# Editing a minibinder against polyketide cyclase

The target is polyketide cyclase.

Target sequence: MQKLEQTKNSITITINKPIDEVFKFTTNPAKTHLWIPSIKKEVADNYPPAVGTIYKNCGEDGQWDTYKVTEFIDNQLFTLSDLENNYNVRYSYHPINDQQTEMTYFEWVNEGALSNPFTEDIIGNLKLVLES

Starting binder: QLIKKPPSYSLEELKEAFEEGQYASVVESFDLLDELDIEDPDYNEKAKELAKELIEEYEELEAAQ

A model of the two together, with the target as the first chain:
Amino acid sequence: MQKLEQTKNSITITINKPIDEVFKFTTNPAKTHLWIPSIKKEVADNYPPAVGTIYKNCGEDGQWDTYKVTEFIDNQLFTLSDLENNYNVRYSYHPINDQQTEMTYFEWVNEGALSNPFTEDIIGNLKLVLES
Amino acid sequence: QLIKKPPSYSLEELKEAFEEGQYASVVESFDLLDELDIEDPDYNEKAKELAKELIEEYEELEAAQ
Repeated sequence: MQKLEQTKNSITITINKPIDEVFKFTTNPAKTHLWIPSIKKEVADNYPPAVGTIYKNCGEDGQWDTYKVTEFIDNQLFTLSDLENNYNVRYSYHPINDQQTEMTYFEWVNEGALSNPFTEDIIGNLKLVLES
Repeated sequence: QLIKKPPSYSLEELKEAFEEGQYASVVESFDLLDELDIEDPDYNEKAKELAKELIEEYEELEAAQ
């Protein structure tokens, strides 16, 4: 039986924190390991990032994956793409009010299928860590 | 001496990464990322300085063999 081919994945969640806290946490490479189980380390060539900043991360196997920031707007948009411009992940942020943020995690590929699309459980980890 | 473990990249790869501005990656290849604080206002400058010192020390160690 063939697995379902998926080229995009979108998950939206409400986080009971101000938008600047959500944005700062999700862009900080030192925090990624706290909520993404497959990531052990992440580095960024520049912080704060800008379009063109390189992010790299790895899991327990020590194999580094390289990404570049392709969209960046303070408290609105943070997008990473692989160097081939095929795999992309976009974080979008919208304030519901002063204490609540709506964040959308949107990932897609231009060719092929997503290898390991994020689940609601992984995005739920982000909410739990940020709100604790 | 800064280096406590051999790097995961070759000297040529380290120099190439440094020329491309990938300073944190150089530092991480020596397992010294904990010496950098991403929230430091001088993070970018300190990452560059540390990466440069590590490459220079590694080059001296390689030349001594």

Every structure and binding outcome here is a computed prediction, not a measurement.

## Variant 1: Y9H and E49A

Y9H and E49A together are predicted to boost binding. Binder Tyr9, in a loop, only grazes target Trp64, and His9 has no lasting contact. Position 49, in the binder's third helix, has none before or after. The effect may be indirect: binder Glu39 gains a salt bridge to target Lys31, and binder Tyr43 now rests against target Asn46. Both edits carry forward.

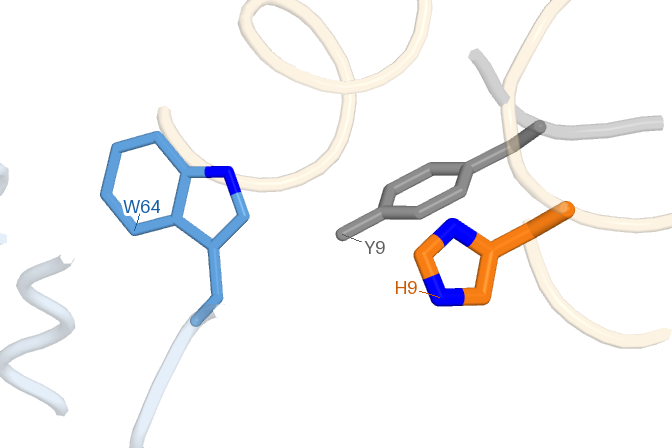
Y9H near target Trp64, with the old side chain gray, the new one orange and the target residue blue. The close-ups each come from a single predicted structure, whose polar contacts are dashed; the discussion ignores those that don't recur across predictions.

## Variant 2: S25N and E39Q

With S25N and E39Q, predicted binding diminishes sharply. In the running best, Ser25 in the second helix hydrogen-bonds to target Lys56, and loop residue Glu39 pairs with target Lys31. The variant cannot be placed reliably on the target. Either the longer side chain at 25 or the lost charge at 39 could be responsible, and both edits are dropped.

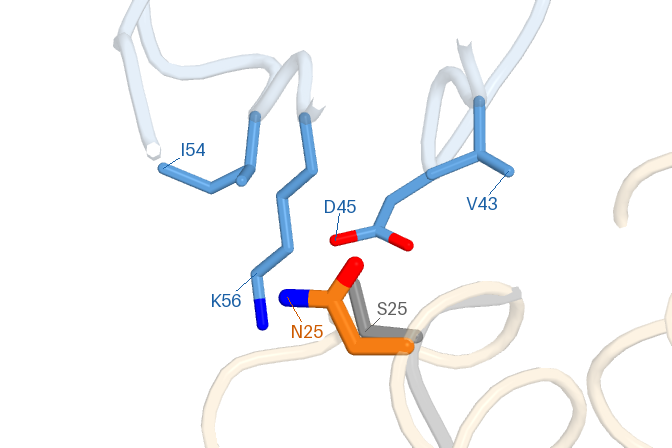
S25N overlaid on the earlier pose, near target Val43, Asp45, Ile54 and Lys56.

## Variant 3: S25Y and D31Y

The pair S25Y and D31Y boosts predicted binding. Binder Tyr25 gives up serine's hydrogen bond to target Lys56 but lies against target Val43, Lys56 and Trp64. In the binder's loop, Asp31 only skims target Lys41, and Tyr31 finds no steady partner.

Binder Ala24, Glu28 and Ile38 gain packing with target Val43, Lys41 and Asn28, respectively. Meanwhile, binder Gln22 leaves target Asp45, binder Glu39 loses its bridge to target Lys31, and binder Tyr43 loses its hydrogen bond to target Ala44. An aromatic ring covering nonpolar surface plausibly outweighs these losses, although neither edit is tested alone. Both are kept.

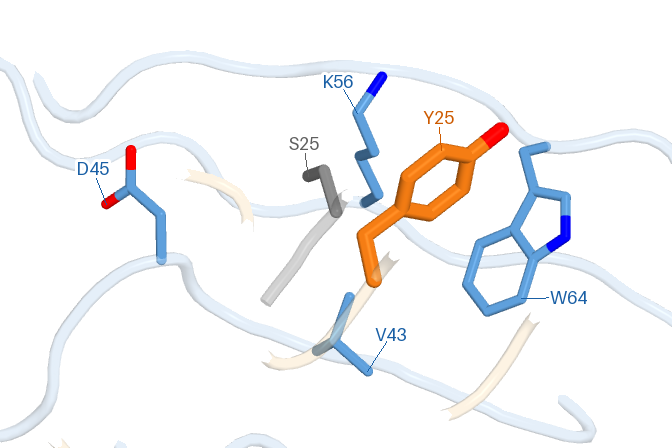
S25Y among target Val43, Asp45, Lys56 and Trp64.

## Variant 4: L33M

L33M is predicted to diminish binding. Both leucine and methionine touch target Val43 from this binder loop. Elsewhere, binder Gln22 and Tyr43 gain hydrogen bonds, but binder Ile38 parts from target Asn28 and binder Glu39 loses a salt bridge with target Lys24. These mixed changes give no clear explanation, though branched leucine may steady the loop better than flexible methionine. Leu33 stays.

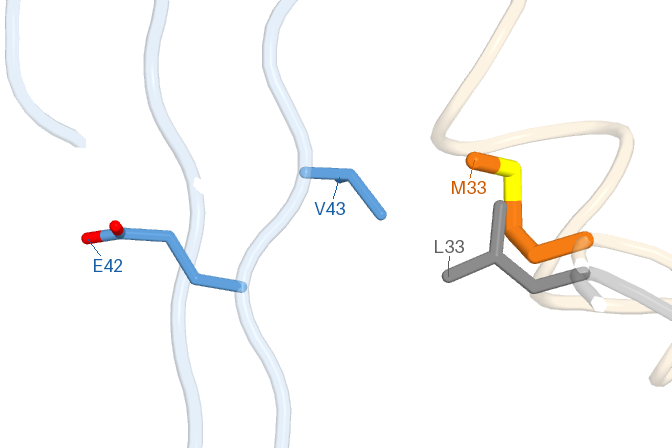
L33M beside target Glu42 and Val43.

## Variant 5: L33M and N44Q

Combining L33M with N44Q diminishes modelled binding. Binder Met33 still meets target Val43, though binder Tyr25 no longer does. In the binder's third helix, Gln44 keeps contact with target Asn46 but loses asparagine's hydrogen bond to the backbone of target Tyr47, perhaps because its amide sits one carbon farther out. L33M is unfavorable alone, so the share of N44Q is uncertain. Neither is kept.

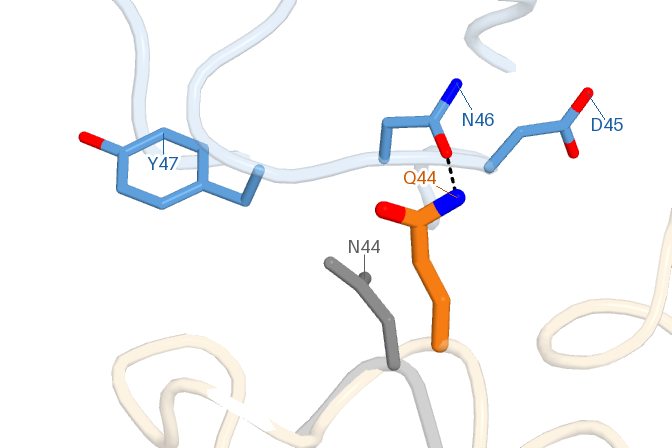
N44Q beside target Asp45, Asn46 and Tyr47.

## Variant 6: G21H and I38M

G21H with I38M is expected to diminish binding greatly. Binder loop position 21 only brushes target Asp45 with either residue. Binder Ile38, also in a loop, fits against target Asn28, Pro29 and Tyr47, whereas Met38 misses Asn28. A long, flexible chain may suit this patch poorly, although that is a small visible change for so large a drop. The running best stands.

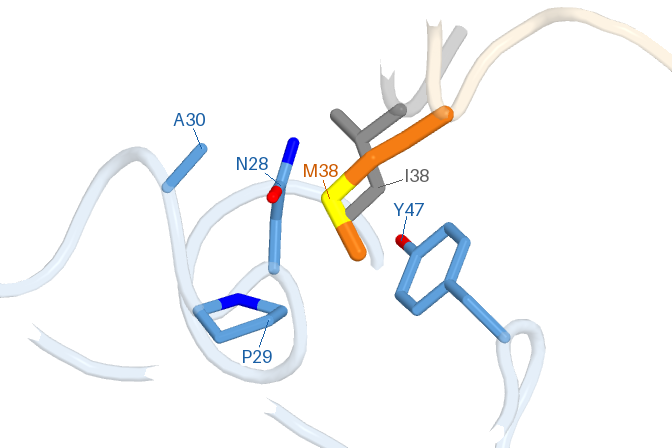
I38M with target Asn28, Pro29, Ala30 and Tyr47.

## Variant 7: I38P

I38P gives a large boost to predicted binding. Binder Pro38 retains isoleucine's contacts with target Asn28, Pro29 and Tyr47 and adds target Ala30. Binder Tyr43 recovers its hydrogen bond to the backbone of target Ala44, while binder Glu39 loses its bridge to target Lys24. Proline's compact ring probably fits the patch closely, and its restricted backbone may hold the loop in a useful shape. The edit joins the running best.

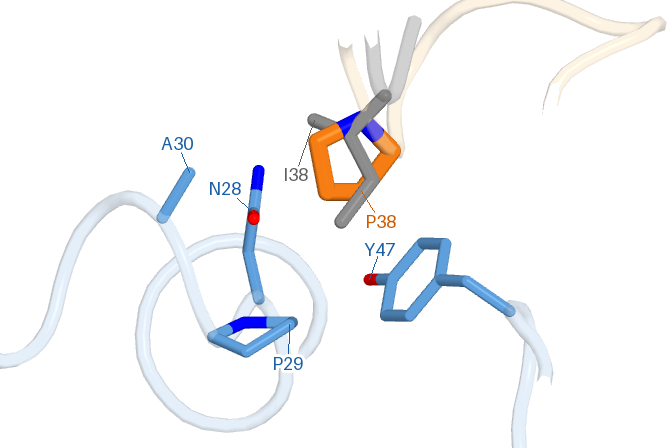
I38P with target Asn28, Pro29, Ala30 and Tyr47.

## Variant 8: P38A and Y43F

Together, P38A and Y43F strongly diminish computed binding. No trustworthy complex emerges, so only the old contacts offer clues. Alanine removes the binder ring that meets target Asn28, Pro29, Ala30 and Tyr47. Phenylalanine removes the hydroxyl that presumably links the binder's third helix to the backbone of target Ala44. Either loss could matter, and both edits are discarded.

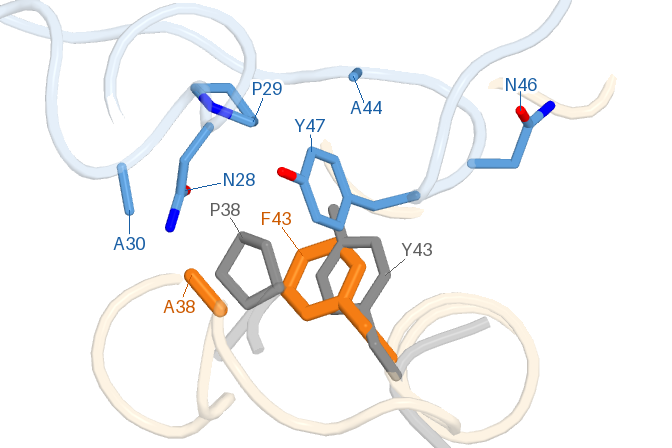
P38A and Y43F overlaid on the earlier pose, near target Asn28, Pro29, Ala30, Ala44, Asn46 and Tyr47.

## Variant 9: G21H

G21H alone leaves predicted binding essentially unchanged. Like glycine, binder His21 hardly reaches target Asp45. This suggests that I38M drives the drop in variant 6, although the comparison now has proline at binder position 38. Gly21 is retained.

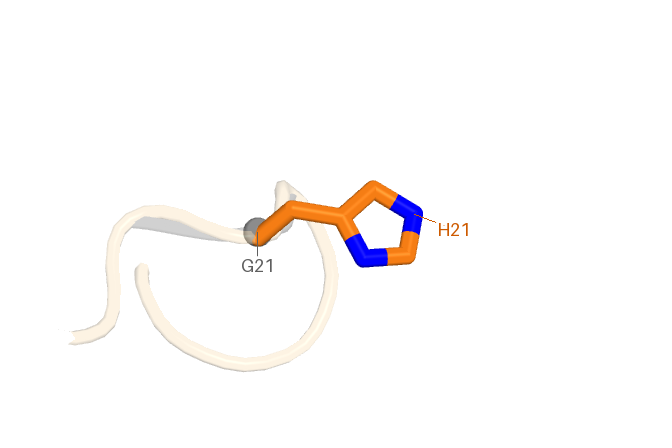
G21H, with no target residue near enough to draw.

## Variant 10: A24F

A24F is predicted to diminish binding severely. Ala24, in the binder's second helix, sits against target Val43, and the variant has no dependable placement. A space that suits a methyl group probably cannot take a phenyl ring. Alanine stays.

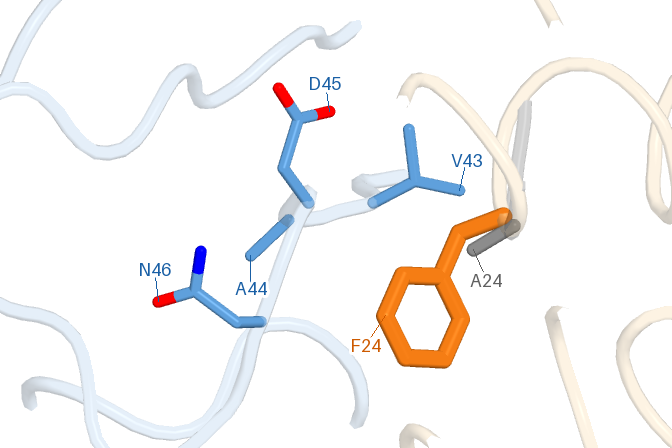
A24F overlaid on the earlier pose, near target Val43, Ala44, Asp45 and Asn46.

## Variant 11: A24N and Y25Q

With A24N and Y25Q, expected binding is greatly diminished. Binder Ala24 and Tyr25 both cover target Val43, and the tyrosine also reaches target Lys56 and Trp64. The new contacts cannot be modelled with confidence, but two polar amides seem a poor match for this largely nonpolar surface. Neither edit carries forward.

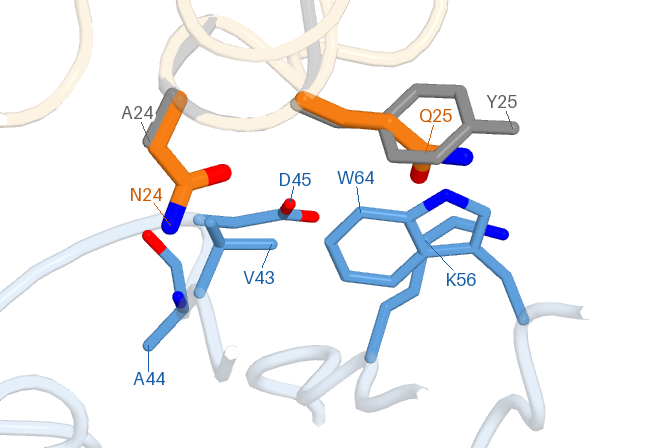
A24N and Y25Q overlaid on the earlier pose, near target Val43, Lys56 and Trp64.

## Variant 12: Q22T and N44H

Q22T plus N44H markedly diminishes predicted binding. In the running best, loop residue Gln22 leans on target Lys56, while Asn44 touches target Asn46 and bonds to the backbone of target Tyr47. The variant's placement is uncertain. Threonine may be too short, or histidine may fail to reproduce the hydrogen bond. Both edits are set aside.

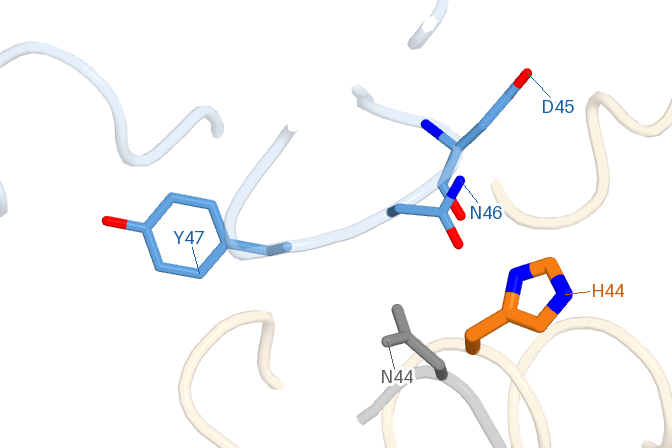
N44H near target Asp45, Asn46 and Tyr47.

## Variant 13: E20M and Y43I

E20M and Y43I are computed to diminish binding steeply. Glu20, in the binder's first helix, scarcely meets target Asp45, whereas binder Tyr43 engages target Ala44, Asn46 and Tyr47. Losing the ring and hydroxyl is the likelier cause, but the edits are not separated and no reliable structure results. The running best is unchanged.

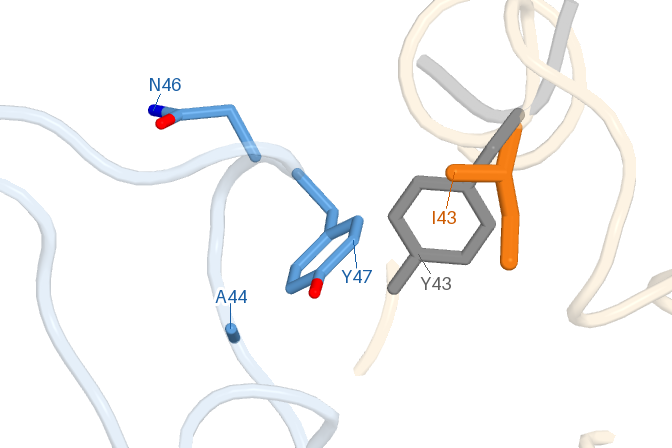
Y43I overlaid on the earlier pose, near target Ala44, Asn46 and Tyr47.

## Variant 14: Y25V and E28A

After Y25V and E28A, modelled binding is heavily diminished. Binder Val25 keeps contact with target Lys56 but no longer reaches target Val43 or Trp64. Binder Ala28 still touches target Trp64, yet loses glutamate's packing and salt bridge with target Lys41. The second helix thus gives up both nonpolar coverage and a charge pair, and either may explain the result. Neither edit is adopted.

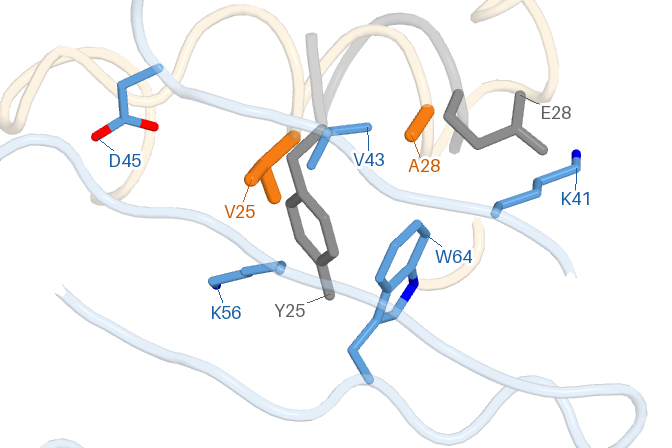
Y25V and E28A with target Lys41, Val43, Lys56 and Trp64.

## Variant 15: G21A and Y43N

G21A with Y43N is predicted to diminish binding substantially. Binder Gly21 has only a glancing contact with target Asp45, and the variant yields no convincing arrangement. Asparagine is probably too short to replace binder Tyr43 along target Ala44, Asn46 and Tyr47, though losing glycine's backbone freedom could also contribute. Both edits are dropped.

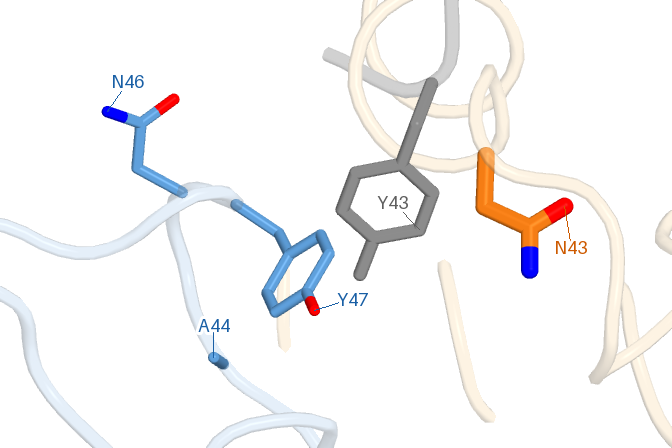
Y43N near target Ala44, Asn46 and Tyr47.

## Variant 16: Y43M and N44Q

With Y43M and N44Q, predicted binding holds about level. The binder, however, docks differently. In place of the old contacts with target Ala44, Asn46 and Tyr47, binder Met43 meets target Leu77 and Arg90, while binder Gln44 bonds to the backbone of target Thr70 and touches target Glu71. The tie therefore does not show that the original site tolerates these edits, and they are not kept.

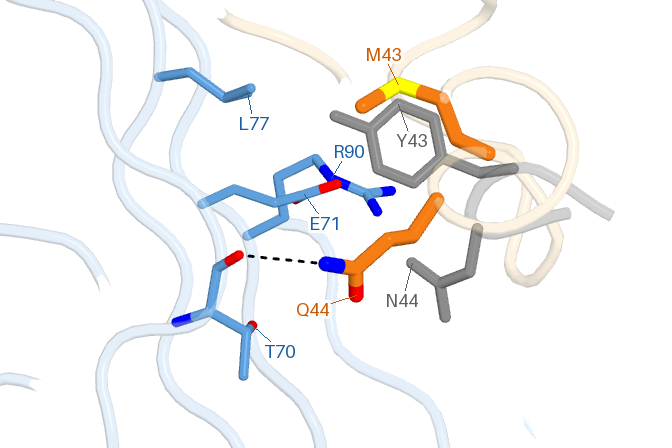
Y43M and N44Q near target Thr70, Glu71, Leu77 and Arg90, with the old binder overlaid on the new pose.

## Variant 17: E39R

E39R sharply diminishes expected binding. In the running best, Glu39 hydrogen-bonds to target Asn28, while arginine's contacts cannot be assigned reliably. The edit swaps a hydrogen-bond acceptor for a longer donor and may bring positive charge too near target Lys31. Glutamate stays.

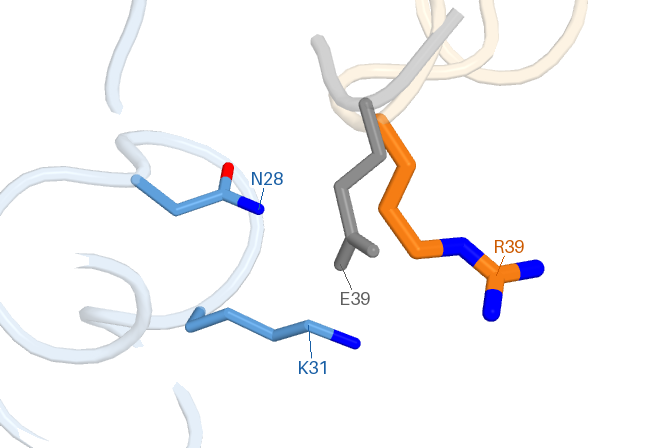
E39R overlaid on the earlier pose, near target Asn28 and Lys31.

## Variant 18: L33W and P38F

L33W and P38F together are predicted to diminish binding by a wide margin. Binder Leu33 normally meets target Val43, and binder Pro38 nestles by target Pro29 and Tyr47. The modelled complex is unreliable, but large aromatic groups may crowd either spot, and losing proline may loosen the loop. Neither edit is retained.

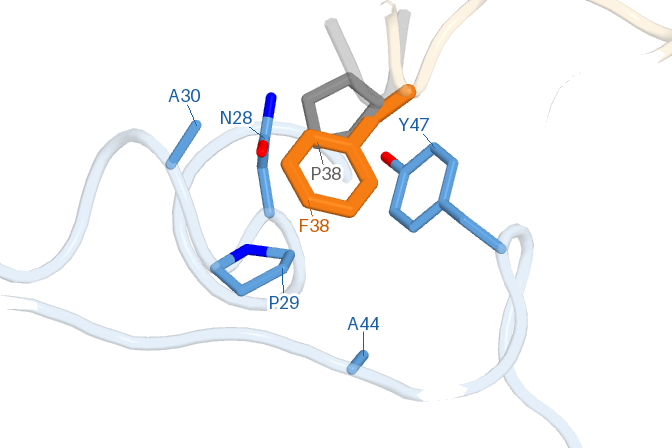
P38F near target Asn28, Pro29, Ala30, Ala44 and Tyr47.

## Variant 19: E39Y

With E39Y, computed binding diminishes greatly. The edit removes the binder glutamate that bonds to target Asn28, and no credible placement results. Since neutral tyrosine and positive arginine both fare badly, charge reversal alone is an unlikely explanation. The site probably favors a carboxylate of modest size near target Lys24 and Lys31. The edit is dropped.

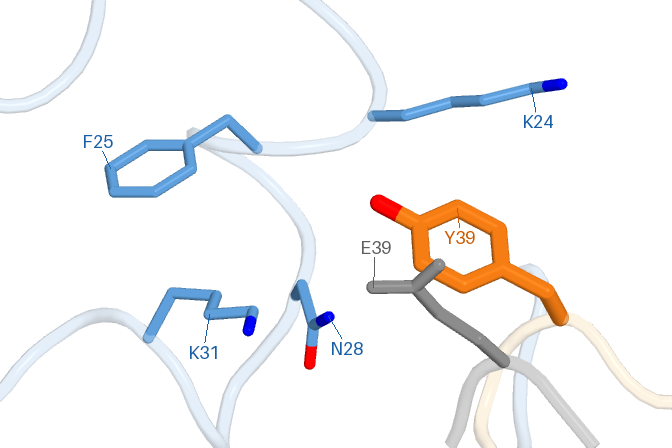
E39Y near target Lys24, Phe25, Asn28 and Lys31.

## The final design

The overall best is variant 7, which carries Y9H, S25Y, D31Y, I38P and E49A. Its interface is modelled with confidence, and it is predicted to bind far better than the start.

Final binder: QLIKKPPSHSLEELKEAFEEGQYAYVVESFYLLDELDPEDPDYNEKAKALAKELIEEYEELEAAQ

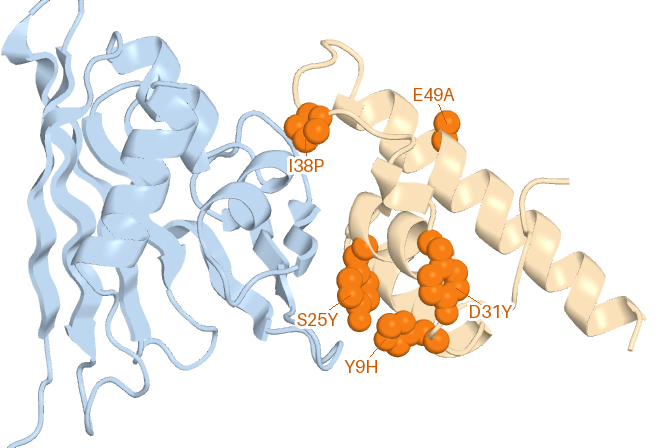
The final complex, with the target pale blue, the binder pale orange and side chains that differ from the start as orange spheres.

## What this target wants from a binder

The predictions favor nonpolar coverage around target Val43: small alanine at binder position 24, leucine at 33, and tyrosine at 25, whose ring extends to target Lys56 and Trp64. Alongside them, binder Gln22 rests on target Lys56, and acidic binder Glu28 pairs with target Lys41.

Against target Asn28, Pro29, Ala30 and Tyr47, they favor compact, rigid proline at binder position 38, the only gain traced to a single edit, followed by glutamate at 39 to bond with target Asn28. Binder Tyr43 and Asn44 add hydrogen bonds to the target backbone at Ala44 and Tyr47, though the evidence for these two comes only from paired edits.

The predictions disfavor phenylalanine at binder position 24, methionine at 33, and arginine or tyrosine at 39. Paired edits also argue against long or aromatic side chains at 38 and against giving up the ring at 25. Where predicted binding holds steady after an edit, the binder may still have changed its site, so its contacts need checking too.